# Shaping a nanobody against an Orientia purine nucleoside phosphoramidase

A tyrosine on one of the target's strands sits at the heart of this binding site, with a helix to one side and loops nearby. The target is purine nucleoside phosphoramidase from Orientia, possibly a single domain of it, and the binder is a nanobody. All structures and binding effects here are computational predictions, with no experimental measurements behind them.

Target sequence: MSIVTKSLSYDRNNVFAKILRNELSANIVYKDNKILAFHDINPIASTHILVIPNGEYIDYCDFLSKASSDDICHYFSTINSMVKQFKLDQSGFKLVTHNGKGGGQEIPHFHTHIISNQKIESN

Starting nanobody: EVQLVESGGGLVQPGGSLRLSCTTSTSLFSELFMGWYRQAPGKQRELVASIMTDGLTSYADSMKGRFTISRDNARNTVFLEMNNLTTEDTAVYYCNALRQTGKYKTEEYWGQGTQVTVSS

A model of the two together, with the target as the first chain:
Amino acid sequence: MSIVTKSLSYDRNNVFAKILRNELSANIVYKDNKILAFHDINPIASTHILVIPNGEYIDYCDFLSKASSDDICHYFSTINSMVKQFKLDQSGFKLVTHNGKGGGQEIPHFHTHIISNQKIESN
Amino acid sequence: EVQLVESGGGLVQPGGSLRLSCTTSTSLFSELFMGWYRQAPGKQRELVASIMTDGLTSYADSMKGRFTISRDNARNTVFLEMNNLTTEDTAVYYCNALRQTGKYKTEEYWGQGTQVTVSS
Repeated sequence: MSIVTKSLSYDRNNVFAKILRNELSANIVYKDNKILAFHDINPIASTHILVIPNGEYIDYCDFLSKASSDDICHYFSTINSMVKQFKLDQSGFKLVTHNGKGGGQEIPHFHTHIISNQKIESN
Repeated sequence: EVQLVESGGGLVQPGGSLRLSCTTSTSLFSELFMGWYRQAPGKQRELVASIMTDGLTSYADSMKGRFTISRDNARNTVFLEMNNLTTEDTAVYYCNALRQTGKYKTEEYWGQGTQVTVSS
């Protein structure tokens, strides 16, 4: 058996890629030309949102290596705007990225978890 | 509920400009993530621009700095200023809003659309 150790390519059949193509549904929190944010289907806290770039990046290092500076800035600015809108900055929140198999990454599309014990409330 | 009403569409010559408006009657405007989409005949609806509640904007790459989205929270209105229009900009333009309405729930609202036609 040959072991392929050279490189990994983006798997367009991953769950997040399917959500981006509207082949799977998700509870969308925010979307724009570069970013999709949606509720985690298996939340571990009162607020658990996943944020992904629309581009095909396998993990954190892939995103930081290949995305433009403007896209990287927009990604994190969008997270900041969401946490302020939902007032998660008042009680506190975590930003978590699991990277690679050893870091617990299960979906090979770069994503950030926003996790907070504070609930998102409407007026 | 949120109701979105677009206005400002019409017929314009290539190189011209239009300003689209989207107004809502709801006091919930400050909670809405707003956007403009368009749909040309035979094409999928596409996101043109979006604006978050704090004014952070995003644009489709193909707009080339010709379009500007803005919001006026005092008037419950979002605008799309479109400059240097070409025939490829001909489409129905839709106002869109996203609102968090409860635990793990987001509602999406659409206006009825306003026609923009670029023709000489």

Numbering runs sequentially along each chain and follows no antibody scheme. The central tyrosine is target Tyr30, contacted by the nanobody's Phe33, Ser50 and Met52. Each design makes one swap in the baseline, the best nanobody so far, and is compared with it.

## The loops flanking Tyr30

The first design changes serine 58 to asparagine in CDR2, where the serine packs against target Asp32. It is predicted to bind more weakly. Asparagine keeps that contact, reaches target His74 and hydrogen-bonds to target Asn33, so the added contacts may come at the price of crowding.

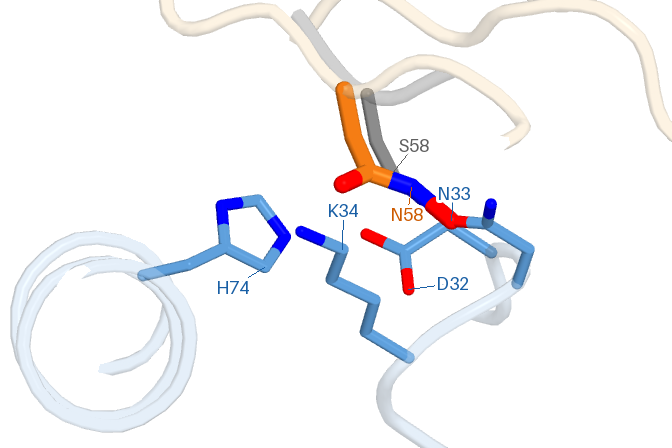
Serine 58 to asparagine beside target Asp32, Asn33, Lys34 and His74, with the old side chain gray, the new one orange and target residues blue. In every panel, a dashed line is a polar contact in that particular model; a bond that most other predictions lack is treated as absent in the text.

In CDR3, the next swap is threonine 106 to leucine. The threonine rests on target Ile28 and hydrogen-bonds to its backbone. Predicted binding is greatly reduced. Leucine touches target Ile28 and Val29 but has no hydroxyl for that bond. The nanobody's Tyr104 also loses its backbone bond to target Asn27, and its Ser50 the bond to target Tyr30, suggesting that the threonine helps seat the interface.

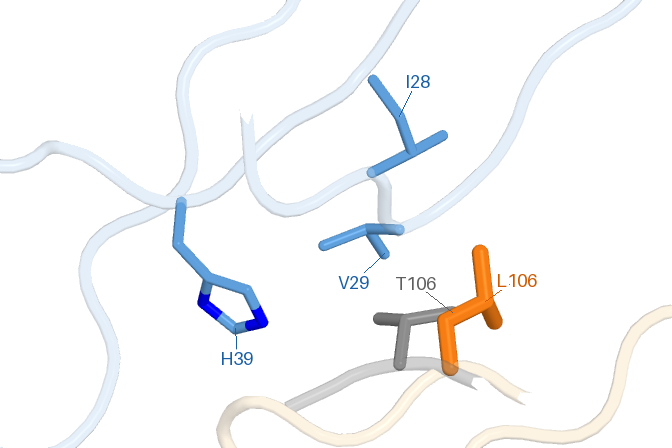
Threonine 106 to leucine, with target Ile28, Val29 and His39.

Changing methionine 52 to leucine alters a CDR2 residue that lies against target Tyr30, Thr78, Ser81 and Met82. Predicted binding is essentially unchanged. The shorter leucine retains only Tyr30 and Ser81, which may be contact enough. The baseline keeps methionine.

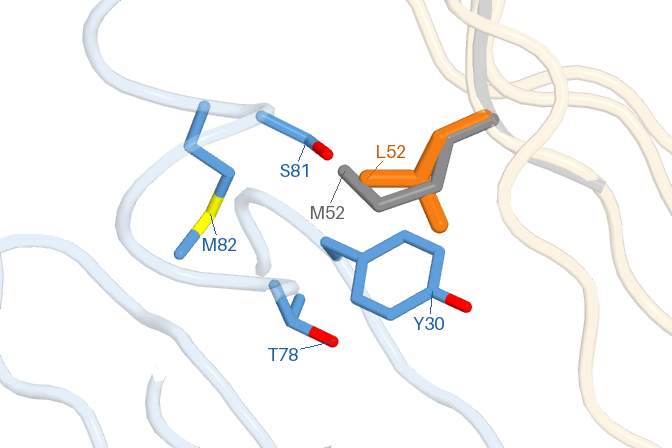
Methionine 52 to leucine among target Tyr30, Thr78, Ser81 and Met82.

## CDR3 along the strand, and the surrounding rim

Swapping leucine 98 to serine affects a CDR3 residue that only grazes the target from Ile28 to Lys31. This design is expected to be a much weaker binder, and no reliable bound arrangement emerges. Such light contacts do not explain the result; the leucine may support the shape of CDR3.

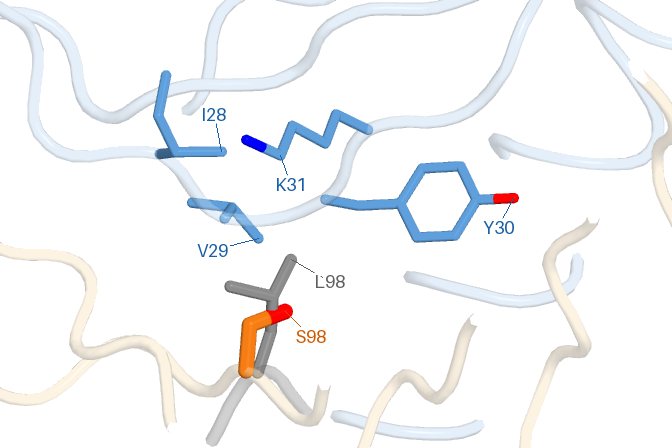
Leucine 98 to serine, laid onto the baseline's pose, near target Ile28, Val29, Tyr30 and Lys31.

Another design takes serine 58 to leucine, replacing the small residue against target Asp32. The swap is predicted to diminish binding sharply. Leucine spreads across target Asp32, Asn33, Lys34 and His74, while the nanobody loses the salt bridge from Asp61 to target Lys34 and the packing of Leu56 on target His74. A bulky hydrocarbon probably intrudes on this polar corner.

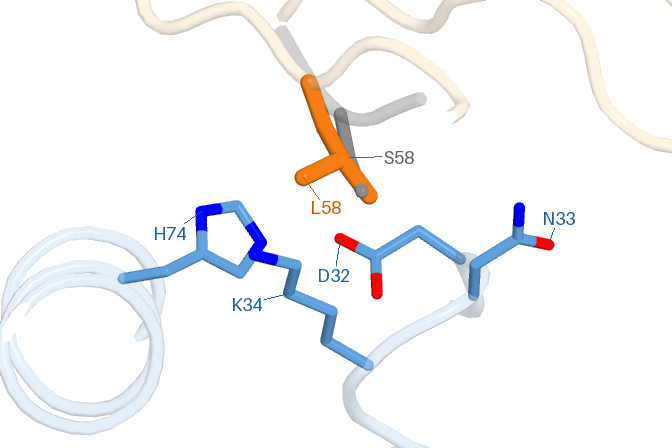
Serine 58 to leucine, with target Asp32, Asn33, Lys34 and His74.

Next comes leucine 98 to alanine, again at the residue that skims the target's strand. The design is predicted to bind far more weakly, and its placement on the target is uncertain. Alanine is nonpolar yet fares as serine does, which points to a need for leucine's bulk.

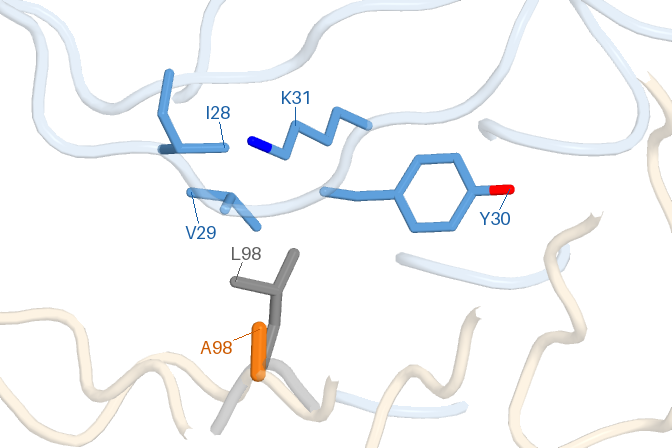
Leucine 98 to alanine, overlaid on the baseline's pose, beside target Ile28 through Lys31.

In CDR1, leucine 28 to methionine changes a residue with no lasting target contact. Predicted binding stays about level. Methionine makes no steady contact either, and the loss of the bond from nanobody Ser50 to target Tyr30 has no evident cost. The swap is not kept.

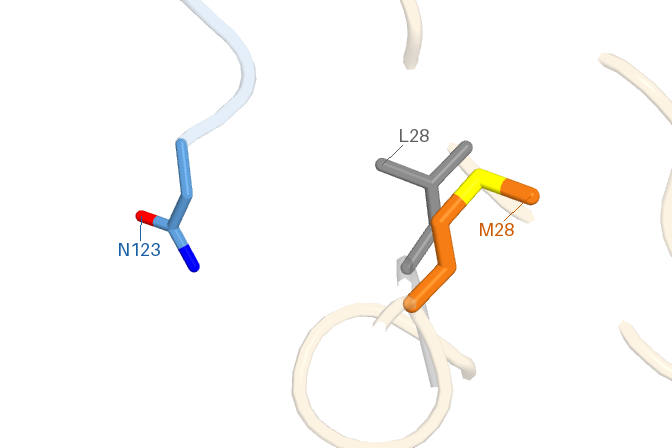
Leucine 28 to methionine, shown with target Asn123.

Serine 58 to lysine puts a positive charge where the serine meets target Asp32. A much weaker binder is expected. Lysine packs on target Asp32, Lys34 and His74 and even forms a salt bridge with target Asp71. All three replacements here are larger than serine and reach His74, so limited room is the likeliest shared explanation.

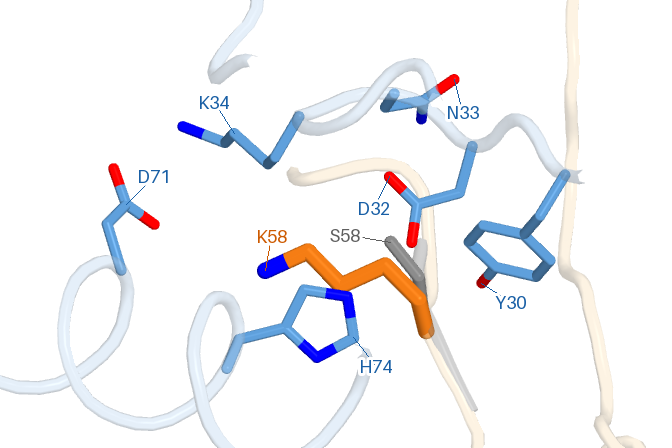
Serine 58 to lysine amid target Tyr30, Asp32, Asn33, Lys34, Asp71 and His74.

With threonine 106 to phenylalanine, a ring replaces the side chain bonded to the backbone of target Ile28. Predicted binding falls steeply, and the complex cannot be modelled with confidence. The ring cannot supply the hydroxyl's bond and may be too large for the space.

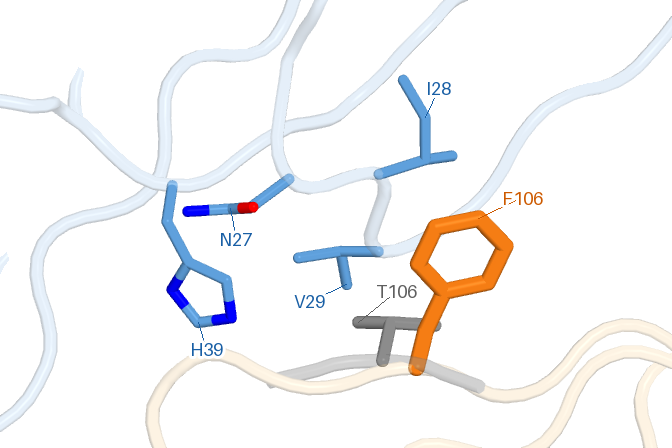
Threonine 106 to phenylalanine, with target Asn27, Ile28, Val29 and His39.

Also in CDR3, glutamine 100 to leucine replaces a residue that packs on target Val29, Phe86 and Ile120 and hydrogen-bonds to target His39. This is predicted to diminish binding greatly. The nanobody shifts, leaving leucine against target Tyr30 and Phe86, and its Tyr104 loses the backbone bond to target Asn27. Despite its largely hydrophobic neighbors, the glutamine's polar tip probably fixes the loop's position.

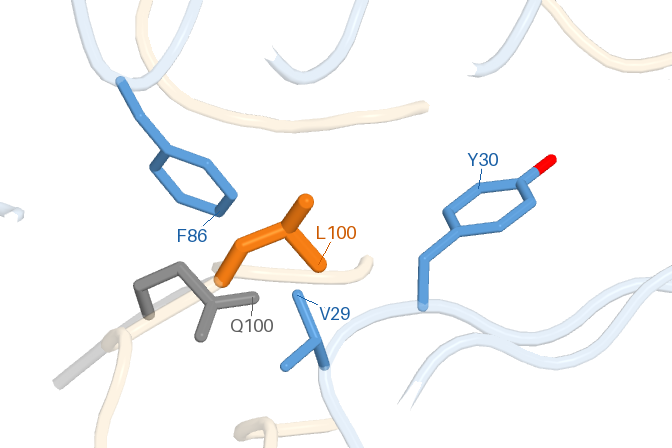
Glutamine 100 to leucine near target Val29, Tyr30 and Phe86, with the old binder laid onto the new pose.

## The helix face and the Ile28 loop

The swap of leucine 32 to serine involves another CDR1 residue without a steady target contact. Predicted binding is improved, and this design becomes the baseline. Serine itself only brushes target Gln85, but the backbone of nanobody Glu31 now hydrogen-bonds to that residue. The smaller side chain may let CDR1 settle against the helix.

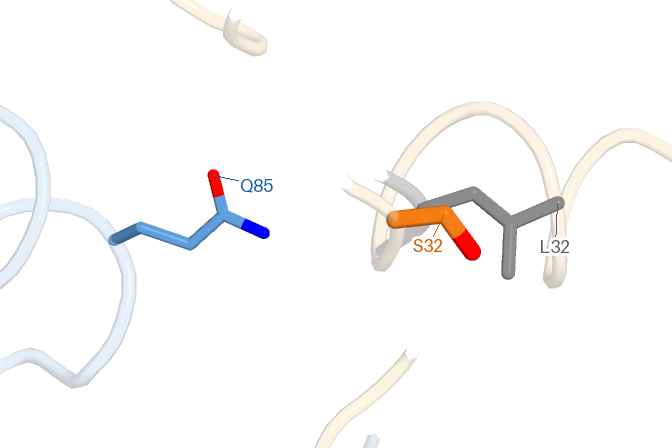
Leucine 32 to serine beside target Gln85.

With Ser32 in place, a design changes aspartate 54 to tryptophan. This CDR2 aspartate packs on target Ser81 and hydrogen-bonds to it. The result is expected to be a far weaker binder. Tryptophan lies against target Lys84 instead, and both the Ser81 bond and the new CDR1 bond to target Gln85 disappear. A large ring seems a poor substitute for a short hydrogen-bond acceptor.

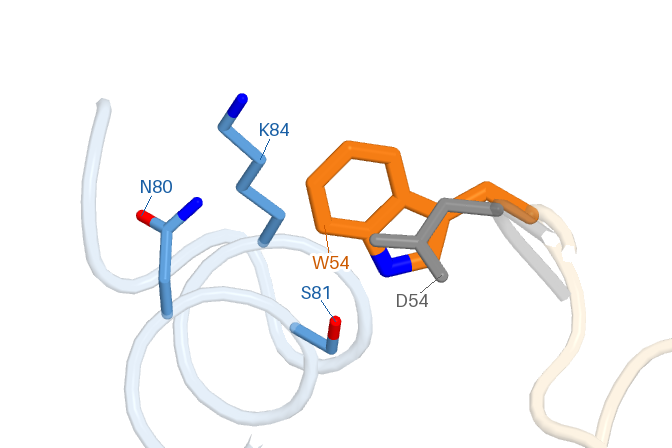
Aspartate 54 to tryptophan, with target Asn80, Ser81 and Lys84.

Threonine 106 to aspartate places a charge at the contact with target Ile28 and its backbone. Predicted binding is heavily reduced, with no dependable docked structure. Polarity alone appears insufficient: aspartate normally cannot donate a hydrogen bond as threonine can, and its charge is costly to bury.

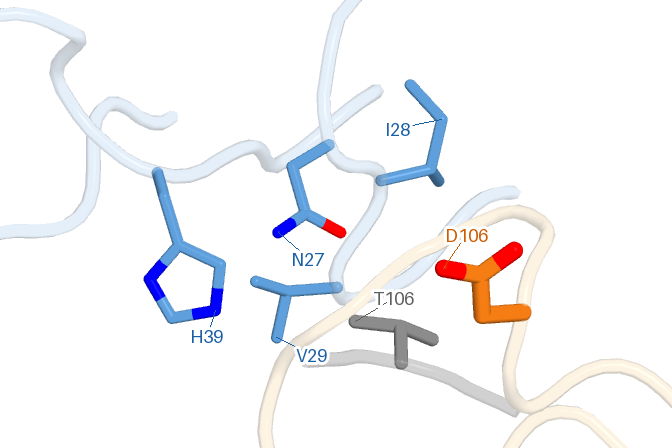
Threonine 106 to aspartate, laid onto the baseline's pose, near target Asn27, Ile28, Val29 and His39.

Threonine 106 to leucine returns, now on the Ser32 baseline, where threonine still bonds to target Ile28. The design is predicted to bind more weakly, though by less than before. Leucine keeps the packing without the bond. New contacts, including a salt bridge from nanobody Lys64 to target Asp70, accompany the loss of others, including the bond from nanobody Gln100 to target His39. Every replacement at 106 lacks threonine's hydroxyl, the probable common cause.

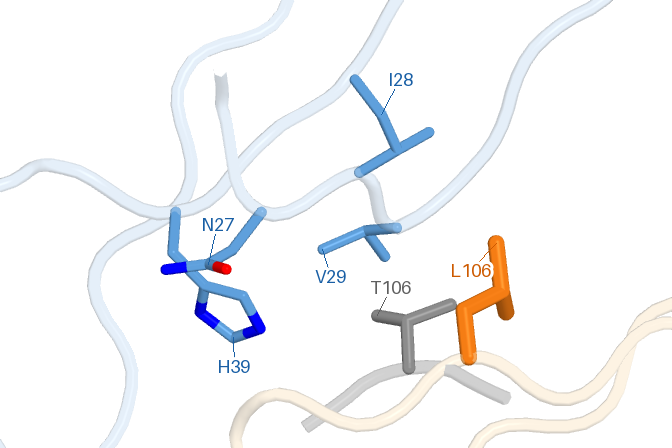
Threonine 106 to leucine in the Ser32 nanobody, with target Asn27, Ile28, Val29 and His39.

## From Tyr30 across the helix to the target's tail

In CDR2, serine 50 to aspartate changes a hydrogen-bond partner of target Tyr30. Predicted binding is about the same. Aspartate keeps the bond and adds packing on the tyrosine, but sits near the like charge of target Asp32, so gain and cost may cancel. The baseline stands.

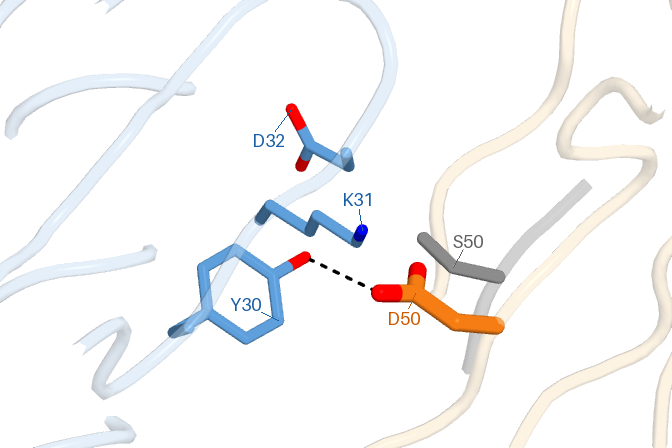
Serine 50 to aspartate beside target Tyr30, Lys31 and Asp32.

Serine 50 to arginine brings the opposite charge to that same partner of target Tyr30. Again, predicted binding hardly moves. Arginine packs on target Tyr30 and Asp32 and bonds to the backbone of target Lys31 instead of the tyrosine. The position appears tolerant of different polar side chains, and serine stays.

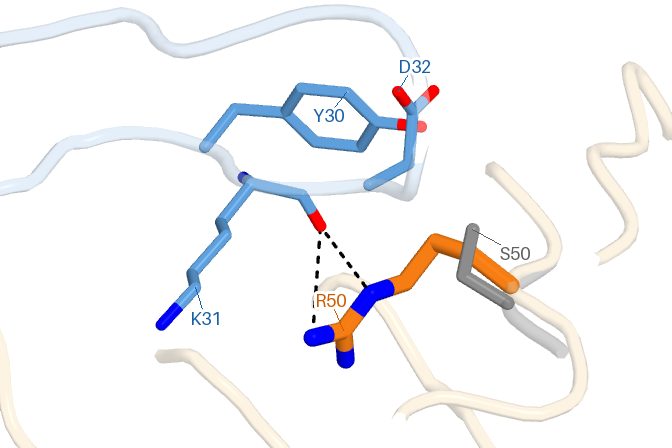
Serine 50 to arginine, with target Tyr30, Lys31 and Asp32.

Further along CDR2, leucine 56 to phenylalanine replaces a residue lying on target His74, Ser77 and Thr78. The swap is predicted to boost binding and is carried into the baseline. The ring keeps those contacts and extends to target Ser81. Nanobody Phe33 gains packing on target Met82, and the backbones of nanobody Ser32 and Thr53 bond to target Gln85 as Glu31 lets go of it. A broad, flat side chain probably seats the nanobody better along the helix.

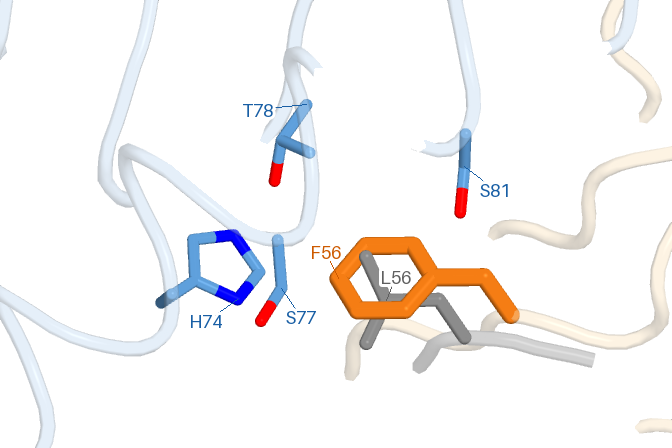
Leucine 56 to phenylalanine against target His74, Ser77, Thr78 and Ser81.

Glutamate 31 to arginine reverses the charge of a CDR1 residue that now hydrogen-bonds to target Ser122. Predicted binding is reduced. Arginine forms a salt bridge with target Glu121 and packs on target Asn123, but the Ser122 bond goes, as does the backbone pairing of nanobody Gln100 with Ser122. The salt bridge may draw the target's tail out of a more favorable arrangement.

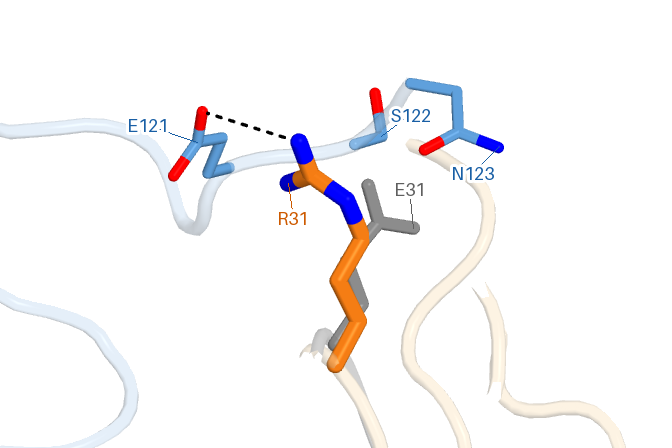
Glutamate 31 to arginine, with target Glu121, Ser122 and Asn123.

## What the target wants from a binder

The best design carries two swaps, leucine 32 to serine and leucine 56 to phenylalanine. It is predicted to bind more tightly than the starting nanobody, and its interface is modelled with confidence.

Final nanobody: EVQLVESGGGLVQPGGSLRLSCTTSTSLFSESFMGWYRQAPGKQRELVASIMTDGFTSYADSMKGRFTISRDNARNTVFLEMNNLTTEDTAVYYCNALRQTGKYKTEEYWGQGTQVTVSS

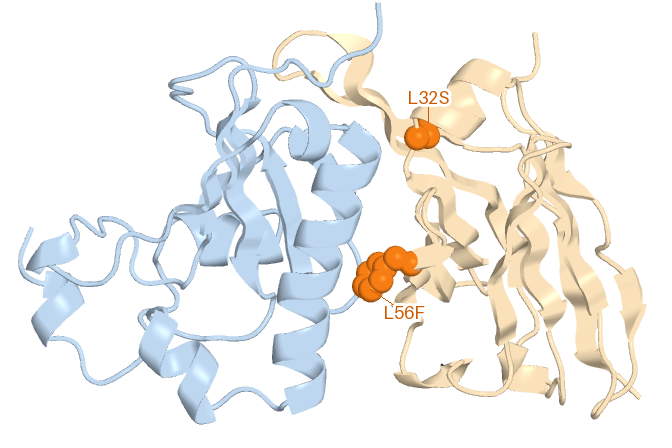
The whole final complex, with the target pale blue, the nanobody pale orange and the side chains that differ from the start as orange spheres.

Along the target's helix, the predictions favor an aromatic ring at nanobody position 56, a short hydrogen-bond acceptor at 54 and a small serine at 32. In CDR3, they favor Gln100 bonded to target His39, Thr106 bonded to the backbone of target Ile28, and the bulk of Leu98. Nanobody position 58 does best with a small serine, and glutamate is preferred over arginine at 31. Positions 28, 50 and 52 tolerate the swaps tried. The nanobody's Phe33, Leu47, Thr53, Tyr104 and Glu108 also carry the modelled interface, but were never varied.

The predictions argue against enlarging position 58, shrinking 98, or trading the hydrogen-bonding side chains at 54, 100 and 106 for hydrophobic ones. Aspartate is no substitute at 106 either. New salt bridges alone do not improve predicted binding here; the favored swaps refine the fit to the helix while leaving the CDR3 anchors intact.